Nanobody mutations against a DUF2116 family Zn-ribbon protein

A binder to this site on the DUF2116 family Zn-ribbon domain-containing protein from Candidatus Portnoybacteria faced a mixed surface. Nonpolar side chains lay among many acidic ones, mostly on helices, and covering the former risked burying the latter without polar partners.

Target sequence: MLIKICQICKKPFKALSSPYIKFCSIECVDEAYKNRQLDQETINYAIKLIGDKSEREREREREREEISTETLREFFFLEILKINHLLSKKECEEQEKEILENENYDKQK

Starting nanobody (VHH) sequence: QVQLVESGGGLVQAGDSLRLSCAASGLTFSLSTMGWFRQAPGREREFVASITPLGTTRYGTDSVKGRFAISRDNAKNTMYLQMNSLKPEDTAVYYCAAVPLFGRIENAAYWGQGTQVTVSS

Co-folded model of the target and the binder:
Amino acid sequence: MLIKICQICKKPFKALSSPYIKFCSIECVDEAYKNRQLDQETINYAIKLIGDKSEREREREREREEISTETLREFFFLEILKINHLLSKKECEEQEKEILENENYDKQK
Amino acid sequence: QVQLVESGGGLVQAGDSLRLSCAASGLTFSLSTMGWFRQAPGREREFVASITPLGTTRYGTDSVKGRFAISRDNAKNTMYLQMNSLKPEDTAVYYCAAVPLFGRIENAAYWGQGTQVTVSS
């Protein structure tokens, strides 16, 4: 555990030594997202992780080829939370499932 | 403790507008998906609209989407439903609901007490 300085609120917080942990709370991630204050390293890493997952899923489930821009933004937000250890992998997967279920419900109407 | 309090209901004429408000406390509002449901007498509760923390909106039917607009003001911890061109079939008790992050609003654990909207012909 290290003492890091949150990029948004500038307060010290305890964190693991990962270079990708930059925010102390979900609220600070939200502020960074809304105000376009995510640094390019964080953006690129999150996009890479989403891209790697999407490639494997394309091979298995070709019928789910189109994901809305809104869904991609929400997946991106969740990935930032996971990278910063503000949401567990299991919690993120549950949230992603709920997002997809909401999108499918709207299409069936 | 989470509290959701609806307001803005009332009796109006067909064609009128109303704006409903849902004031929230005891939760992190800006990081919650918020939604509106309605229930007319003798009918099942139906989904009206929802809005996620990132502003993604969903509407229950195309008729609602063309006439109703959901919005949120995170500074006031308040969600709104602007209802335009009201019809007698919009008569119902309107409920607000909340779920963390991007959860499915139909599974919400937090619900308000409801506000009556009555539209006369």

All structures and binding effects described here were computed, not measured. Numbering is sequential along each chain and follows no antibody scheme. Residues belong to the binder unless marked as the target's.

The starting nanobody engaged the site with all three binding loops, CDR1 to CDR3. Each trial applied mutations to the best design so far, the incumbent, and was compared with it.

Trial 1. P53V+A109D changed Pro53 in CDR2 and Ala109 in CDR3, neither in steady contact with the target. The pair made for a worse predicted binder. Neither new residue gained a contact, and Leu31 lost its packing against target Phe77, suggesting an indirect effect on loop shape.

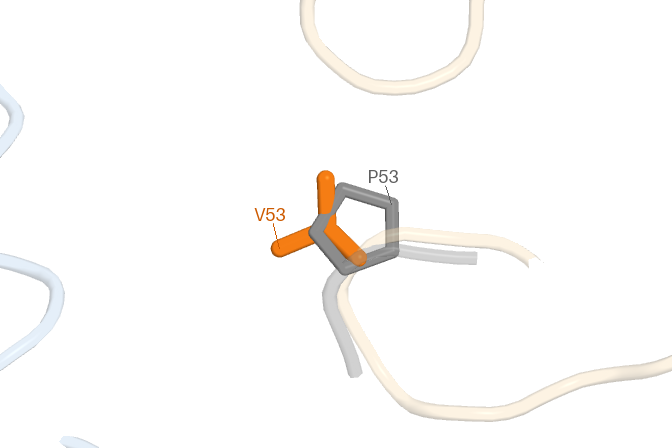
P53V, with the old side chain gray and the new one orange; target residues, blue in close-ups, are too distant to appear. The close-ups each come from a single predicted structure, whose polar contacts are dashed; a bond that most other predictions lack is treated as absent in the text.

Trial 2. R58K+F102R replaced CDR2's Arg58, salt-bridged to target Asp106, and CDR3's Phe102, which lay against target Glu74, Phe77, Leu78 and Ile99 and made a backbone hydrogen bond to target Gln95. With these mutations, binding was expected to be far poorer. The variant could not be placed reliably. Putting a charge among largely nonpolar neighbors was a plausible cause, though Lys58 may have contributed.

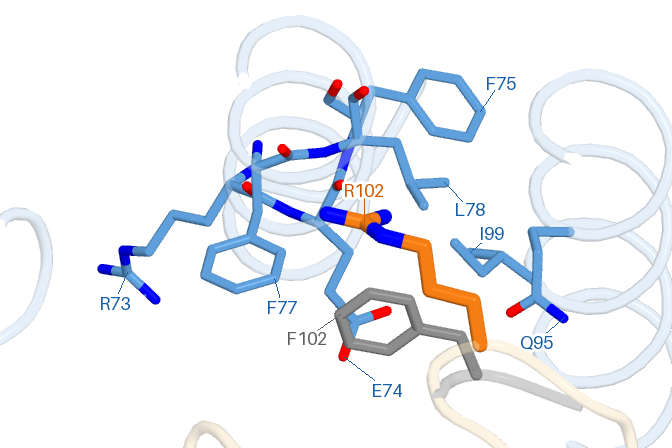
F102R, overlaid on the incumbent's pose, with target Glu74, Phe77, Leu78 and Ile99.

Trial 3. L31F+G103A enlarged CDR1's Leu31, which touched target Ile26, Glu27, Asp30 and Phe77, and CDR3's Gly103, which grazed target Gln95 and Glu98. According to the prediction, the binder became worse at holding the target. Phe31 reached only target Ile26 and Glu27, and Thr52 lost its hydrogen bond to target Glu74. These losses may have outweighed new hydrogen bonds from Ala103 to target Gln95 and from Arg104 to target Glu98 and Asn102.

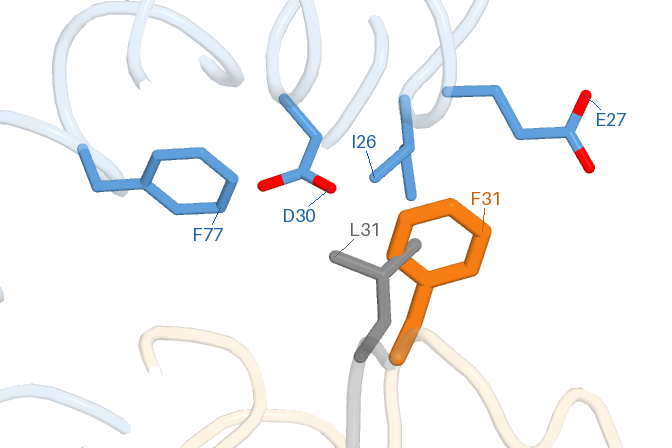
L31F with target Ile26, Glu27, Asp30 and Phe77.

Trial 4. R104V+N107W altered two CDR3 residues: Arg104 brushed target Glu98, Glu101, Asn102 and Tyr105, and Asn107 only the first of these. Carrying both mutations, the binder was predicted to bind far worse than the incumbent. No dependable complex emerged. Two nonpolar side chains, and the loss of a positive charge, probably suited this acidic patch poorly.

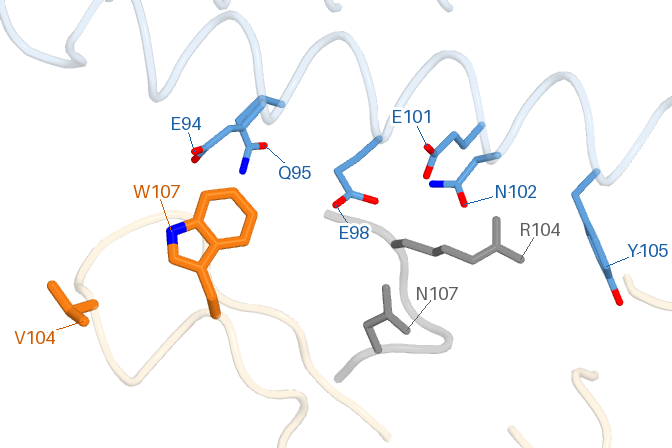
R104V+N107W, overlaid on the incumbent's pose, with target Glu98, Glu101, Asn102 and Tyr105.

Trial 5. T28D+V99I changed CDR1's Thr28, lightly touching target Glu27, and CDR3's Val99, which had no stable contact. The pair was computed to be strongly unfavorable for binding. The binder's position became uncertain. Asp28 may have repelled target Glu27, or the larger Ile99 may have disturbed CDR3.

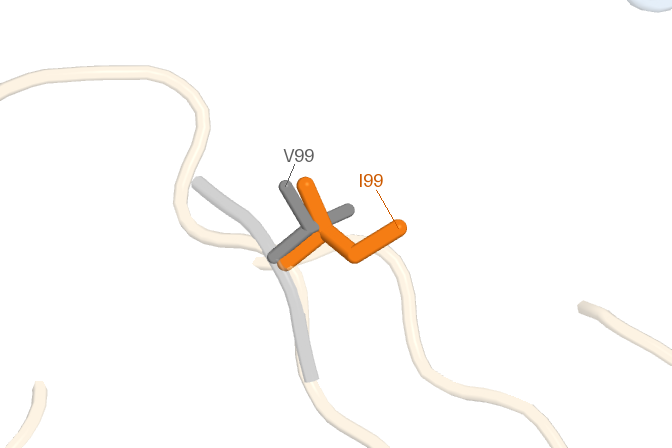
V99I, overlaid on the incumbent's pose, with no target residue near enough to draw.

Trial 6. G103L+N107I put branched nonpolar side chains into CDR3, where Gly103 skimmed target Gln95 and Glu98, and Asn107 the latter. This made for a much worse binder in the model. No reliable arrangement was found. Leucine might have crowded the target helix or restricted a turn that glycine allowed.

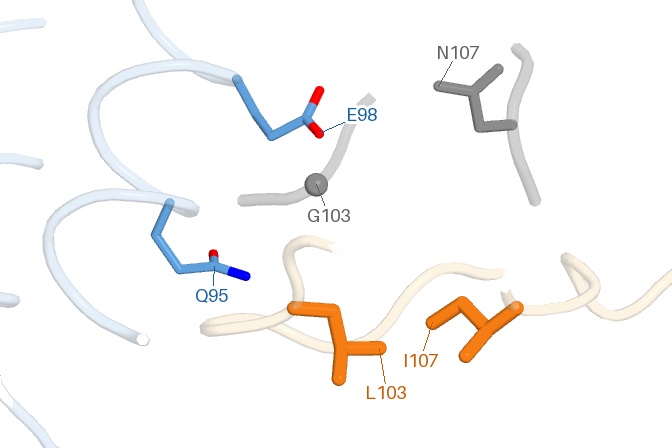
G103L+N107I, overlaid on the incumbent's pose, with target Gln95 and Glu98.

Trial 7. R58Q+F102G removed the Arg58 charge paired with target Asp106 and the Phe102 ring lying against target Glu74, Phe77, Leu78 and Ile99. Binding was expected to be much poorer as a result. The model settled on no clear complex, plausibly because a salt bridge and a broad packing surface disappeared together.

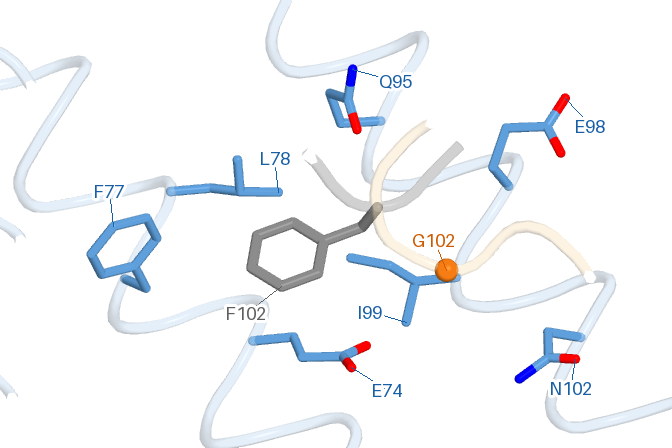
F102G with target Glu74, Phe77, Leu78 and Ile99.

Trial 8. L54Y+E106F substituted aromatics for CDR2's Leu54, nestled against target Tyr33, Glu74 and Phe77, and CDR3's Glu106, marginally touching target Asn102. According to the prediction, the binder became far worse at holding the target. Its contacts could not be assigned, but tyrosine may have been too large for the space leucine filled.

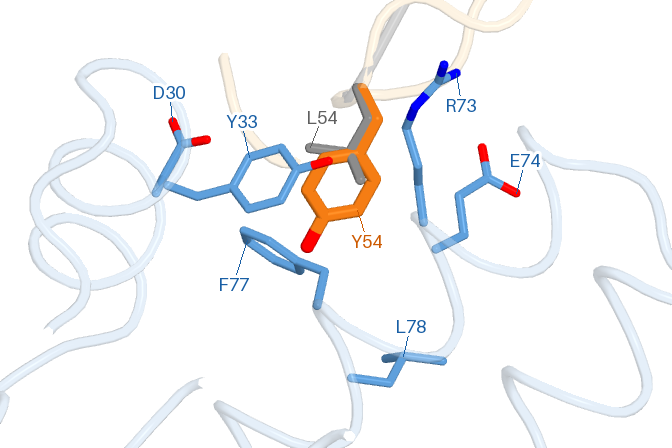
L54Y, overlaid on the incumbent's pose, with target Tyr33, Glu74 and Phe77.

Trial 9. L31G+E106R removed the Leu31 side chain from target Ile26, Glu27, Asp30 and Phe77, and reversed the charge of Glu106 beside target Asn102. Carrying this pair, the binder was predicted to bind better than the incumbent, and replaced it. Arg106 packed against and hydrogen-bonded to target Tyr105, while Gly31 only grazed target Ile26. Thr28 gained packing with target Ile26 and Leu54 with target Arg73. Thr56 gained a hydrogen bond to target Glu70, and Thr52 lost its bond to target Glu74. Arginine's reach and charge plausibly suited the acidic surface, although neither mutation was tested alone.

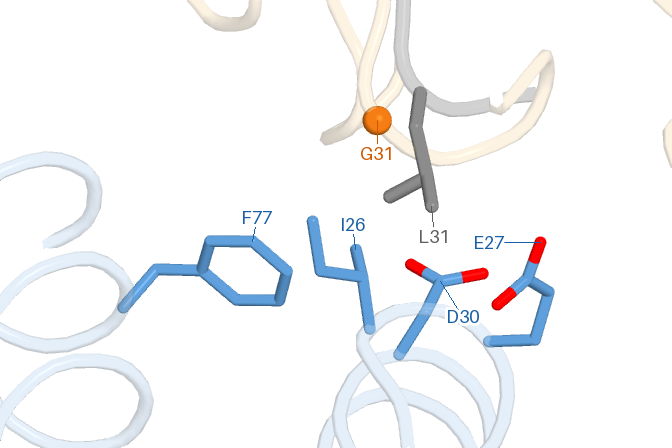
L31G with target Ile26, Glu27, Asp30 and Phe77.

Trial 10. T56S+R106I changed CDR2's Thr56 and CDR3's Arg106, which packed against and hydrogen-bonded to target Glu70 and Tyr105, respectively. The pair was highly unfavorable for predicted binding. No trustworthy placement remained. Isoleucine's side chain cannot hydrogen-bond and serine lacks threonine's methyl group, so both contacts may have suffered.

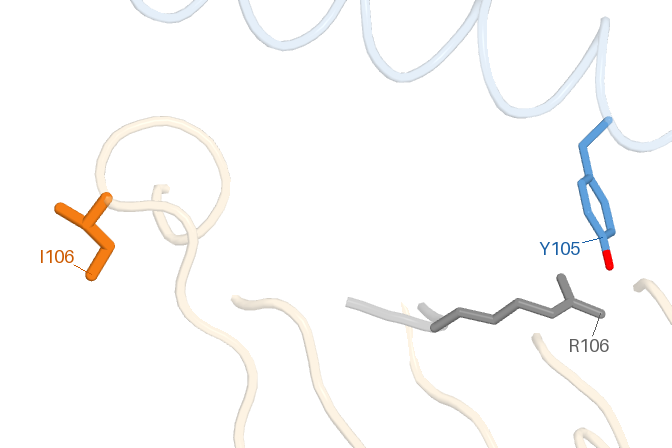
R106I, overlaid on the incumbent's pose, with target Tyr105.

Trial 11. R58E+R106K replaced the arginines that engaged target Asp106 and Tyr105, respectively. Against the target, this made for a far worse predicted binder. The binding geometry was unresolved. Glu58 probably turned a salt bridge into a repulsion, and Lys106 kept the charge but lacked arginine's flat guanidinium group.

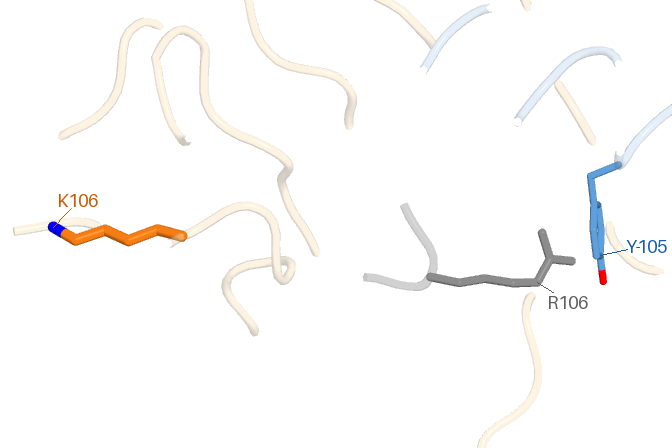
R106K, overlaid on the incumbent's pose, with target Tyr105.

Trial 12. L54F+R106K changed Leu54, then seated against target Tyr33, Arg73, Glu74 and Phe77, and Arg106, bonded to target Tyr105. With both mutations, binding was expected to be far poorer. The model gave no firm orientation. Either a ring fitted badly at position 54, consistent with trial 8, or lysine could not replace arginine, consistent with trial 11, or both.

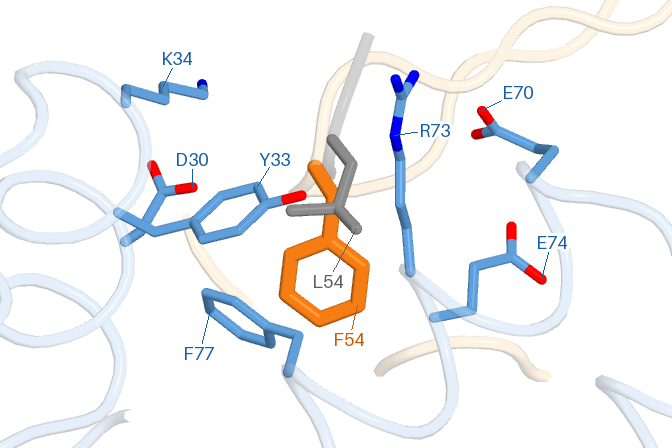
L54F with target Tyr33, Arg73, Glu74 and Phe77.

Trial 13. Y59F+P100F changed CDR2's Tyr59, which had no persistent contact, and CDR3's Pro100, which just reached target Gln95. According to the prediction, the binder became better at holding the target, and it was carried forward as the incumbent. Phe100 packed against target Ile26 and Leu87. Backbone hydrogen bonds joined Phe100 to target Gln95 and Phe59 to target Lys109, while Phe102 lost contact with target Leu78. Covering more nonpolar surface likely helped, though the two mutations' shares could not be separated.

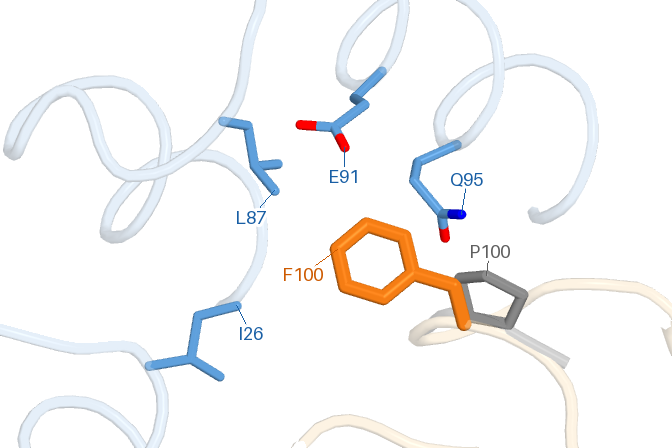
P100F with target Ile26, Leu87, Glu91 and Gln95.

Trial 14. P53V+A109D recurred, with Pro53 now making a backbone hydrogen bond to target Lys34 and Ala109 still lacking a steady contact. Carrying the pair, the binder was predicted to bind about as well as the incumbent, which was retained. Val53 kept the bond and added packing against target Phe77, while Asp109 engaged nothing. The contrast with trial 1 suggested that the pair's effect depended on the surrounding interface.

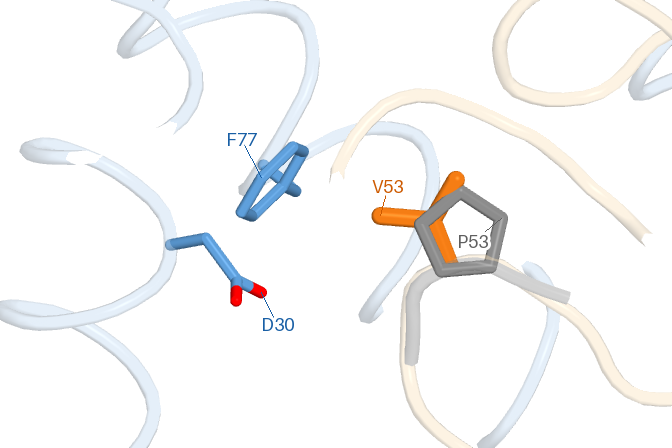
P53V with target Asp30 and Phe77.

Trial 15. F102R+G103P changed adjacent CDR3 residues. Phe102 lay against target Glu74, Phe77 and Ile99, with backbone hydrogen bonds to target Gln95 and Asn102; Gly103 brushed target Gln95, Glu98 and Asn102. The pair was computed to be very unfavorable for binding. No credible complex formed in the model. As in trial 2, arginine probably substituted poorly for the ring, and proline may have distorted the hydrogen-bonded backbone.

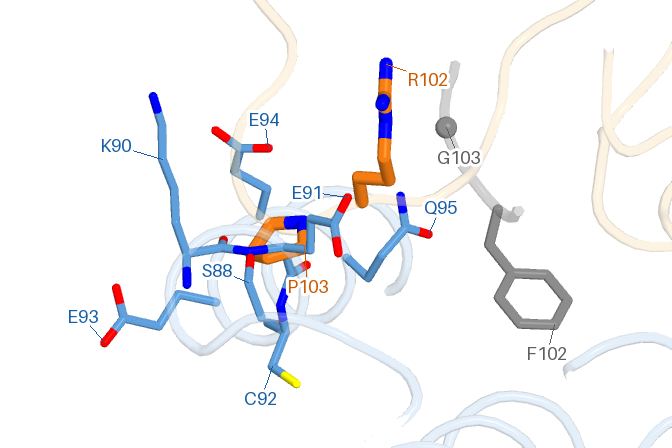
F102R+G103P, overlaid on the incumbent's pose, with target Glu91, Glu94 and Gln95.

Trial 16. L54Q+R106W replaced Leu54, in contact with target Tyr33, Arg73, Glu74 and Phe77, and Arg106, the partner of target Tyr105. The pair made for a much worse predicted binder. Its interface could not be defined. Polar glutamine may have packed poorly against the target's aromatic rings, and tryptophan gave up arginine's charge.

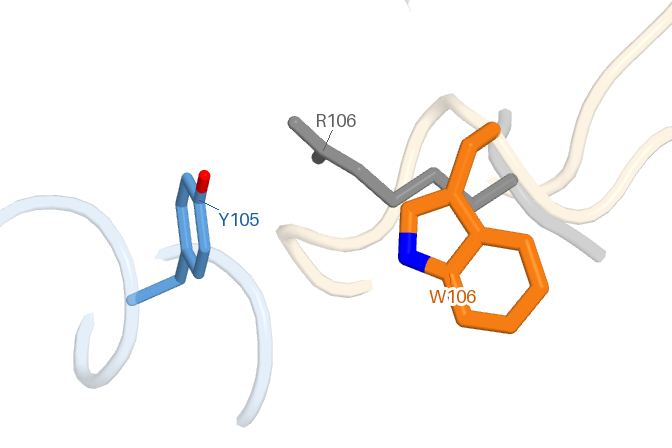
R106W, overlaid on the incumbent's pose, with target Tyr105.

The best design overall came from trial 13 and carried L31G+Y59F+P100F+E106R. It was predicted to bind better than the starting nanobody, with moderate confidence in the modelled interface.

Final sequence: QVQLVESGGGLVQAGDSLRLSCAASGLTFSGSTMGWFRQAPGREREFVASITPLGTTRFGTDSVKGRFAISRDNAKNTMYLQMNSLKPEDTAVYYCAAVFLFGRIRNAAYWGQGTQVTVSS

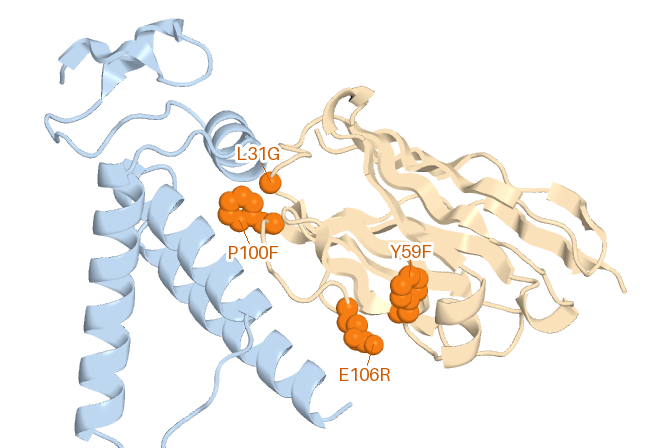
The final complex, with the target pale blue, the binder pale orange and the side chains that differ from the start as orange spheres.

The predictions favored an interface carried by CDR2 and CDR3 around a nonpolar core. Leu54 and Phe102 both met target Phe77, Phe100 covered target Ile26 and Leu87, and Leu101 lay against target Leu81 and Leu87. Arginines supplied the charged and polar contacts alongside: Arg58 and Arg104 formed salt bridges with target Asp106 and Glu98, respectively, and Arg106 hydrogen-bonded to target Tyr105. Small residues sufficed elsewhere, with Thr28, Ser30 and Thr56 meeting target Ile26, Asp30 and Glu70, respectively, and glycine at positions 31 and 103.

The predictions disfavored variants with an aromatic or polar residue at binder position 54, no ring at 102, a larger residue at 103, a bulky nonpolar residue at 107, an acid at 28, or a replacement for any of the three arginines, even lysine at 58 or 106. Because every mutation was tested with a partner, these preferences at single positions remained inferences.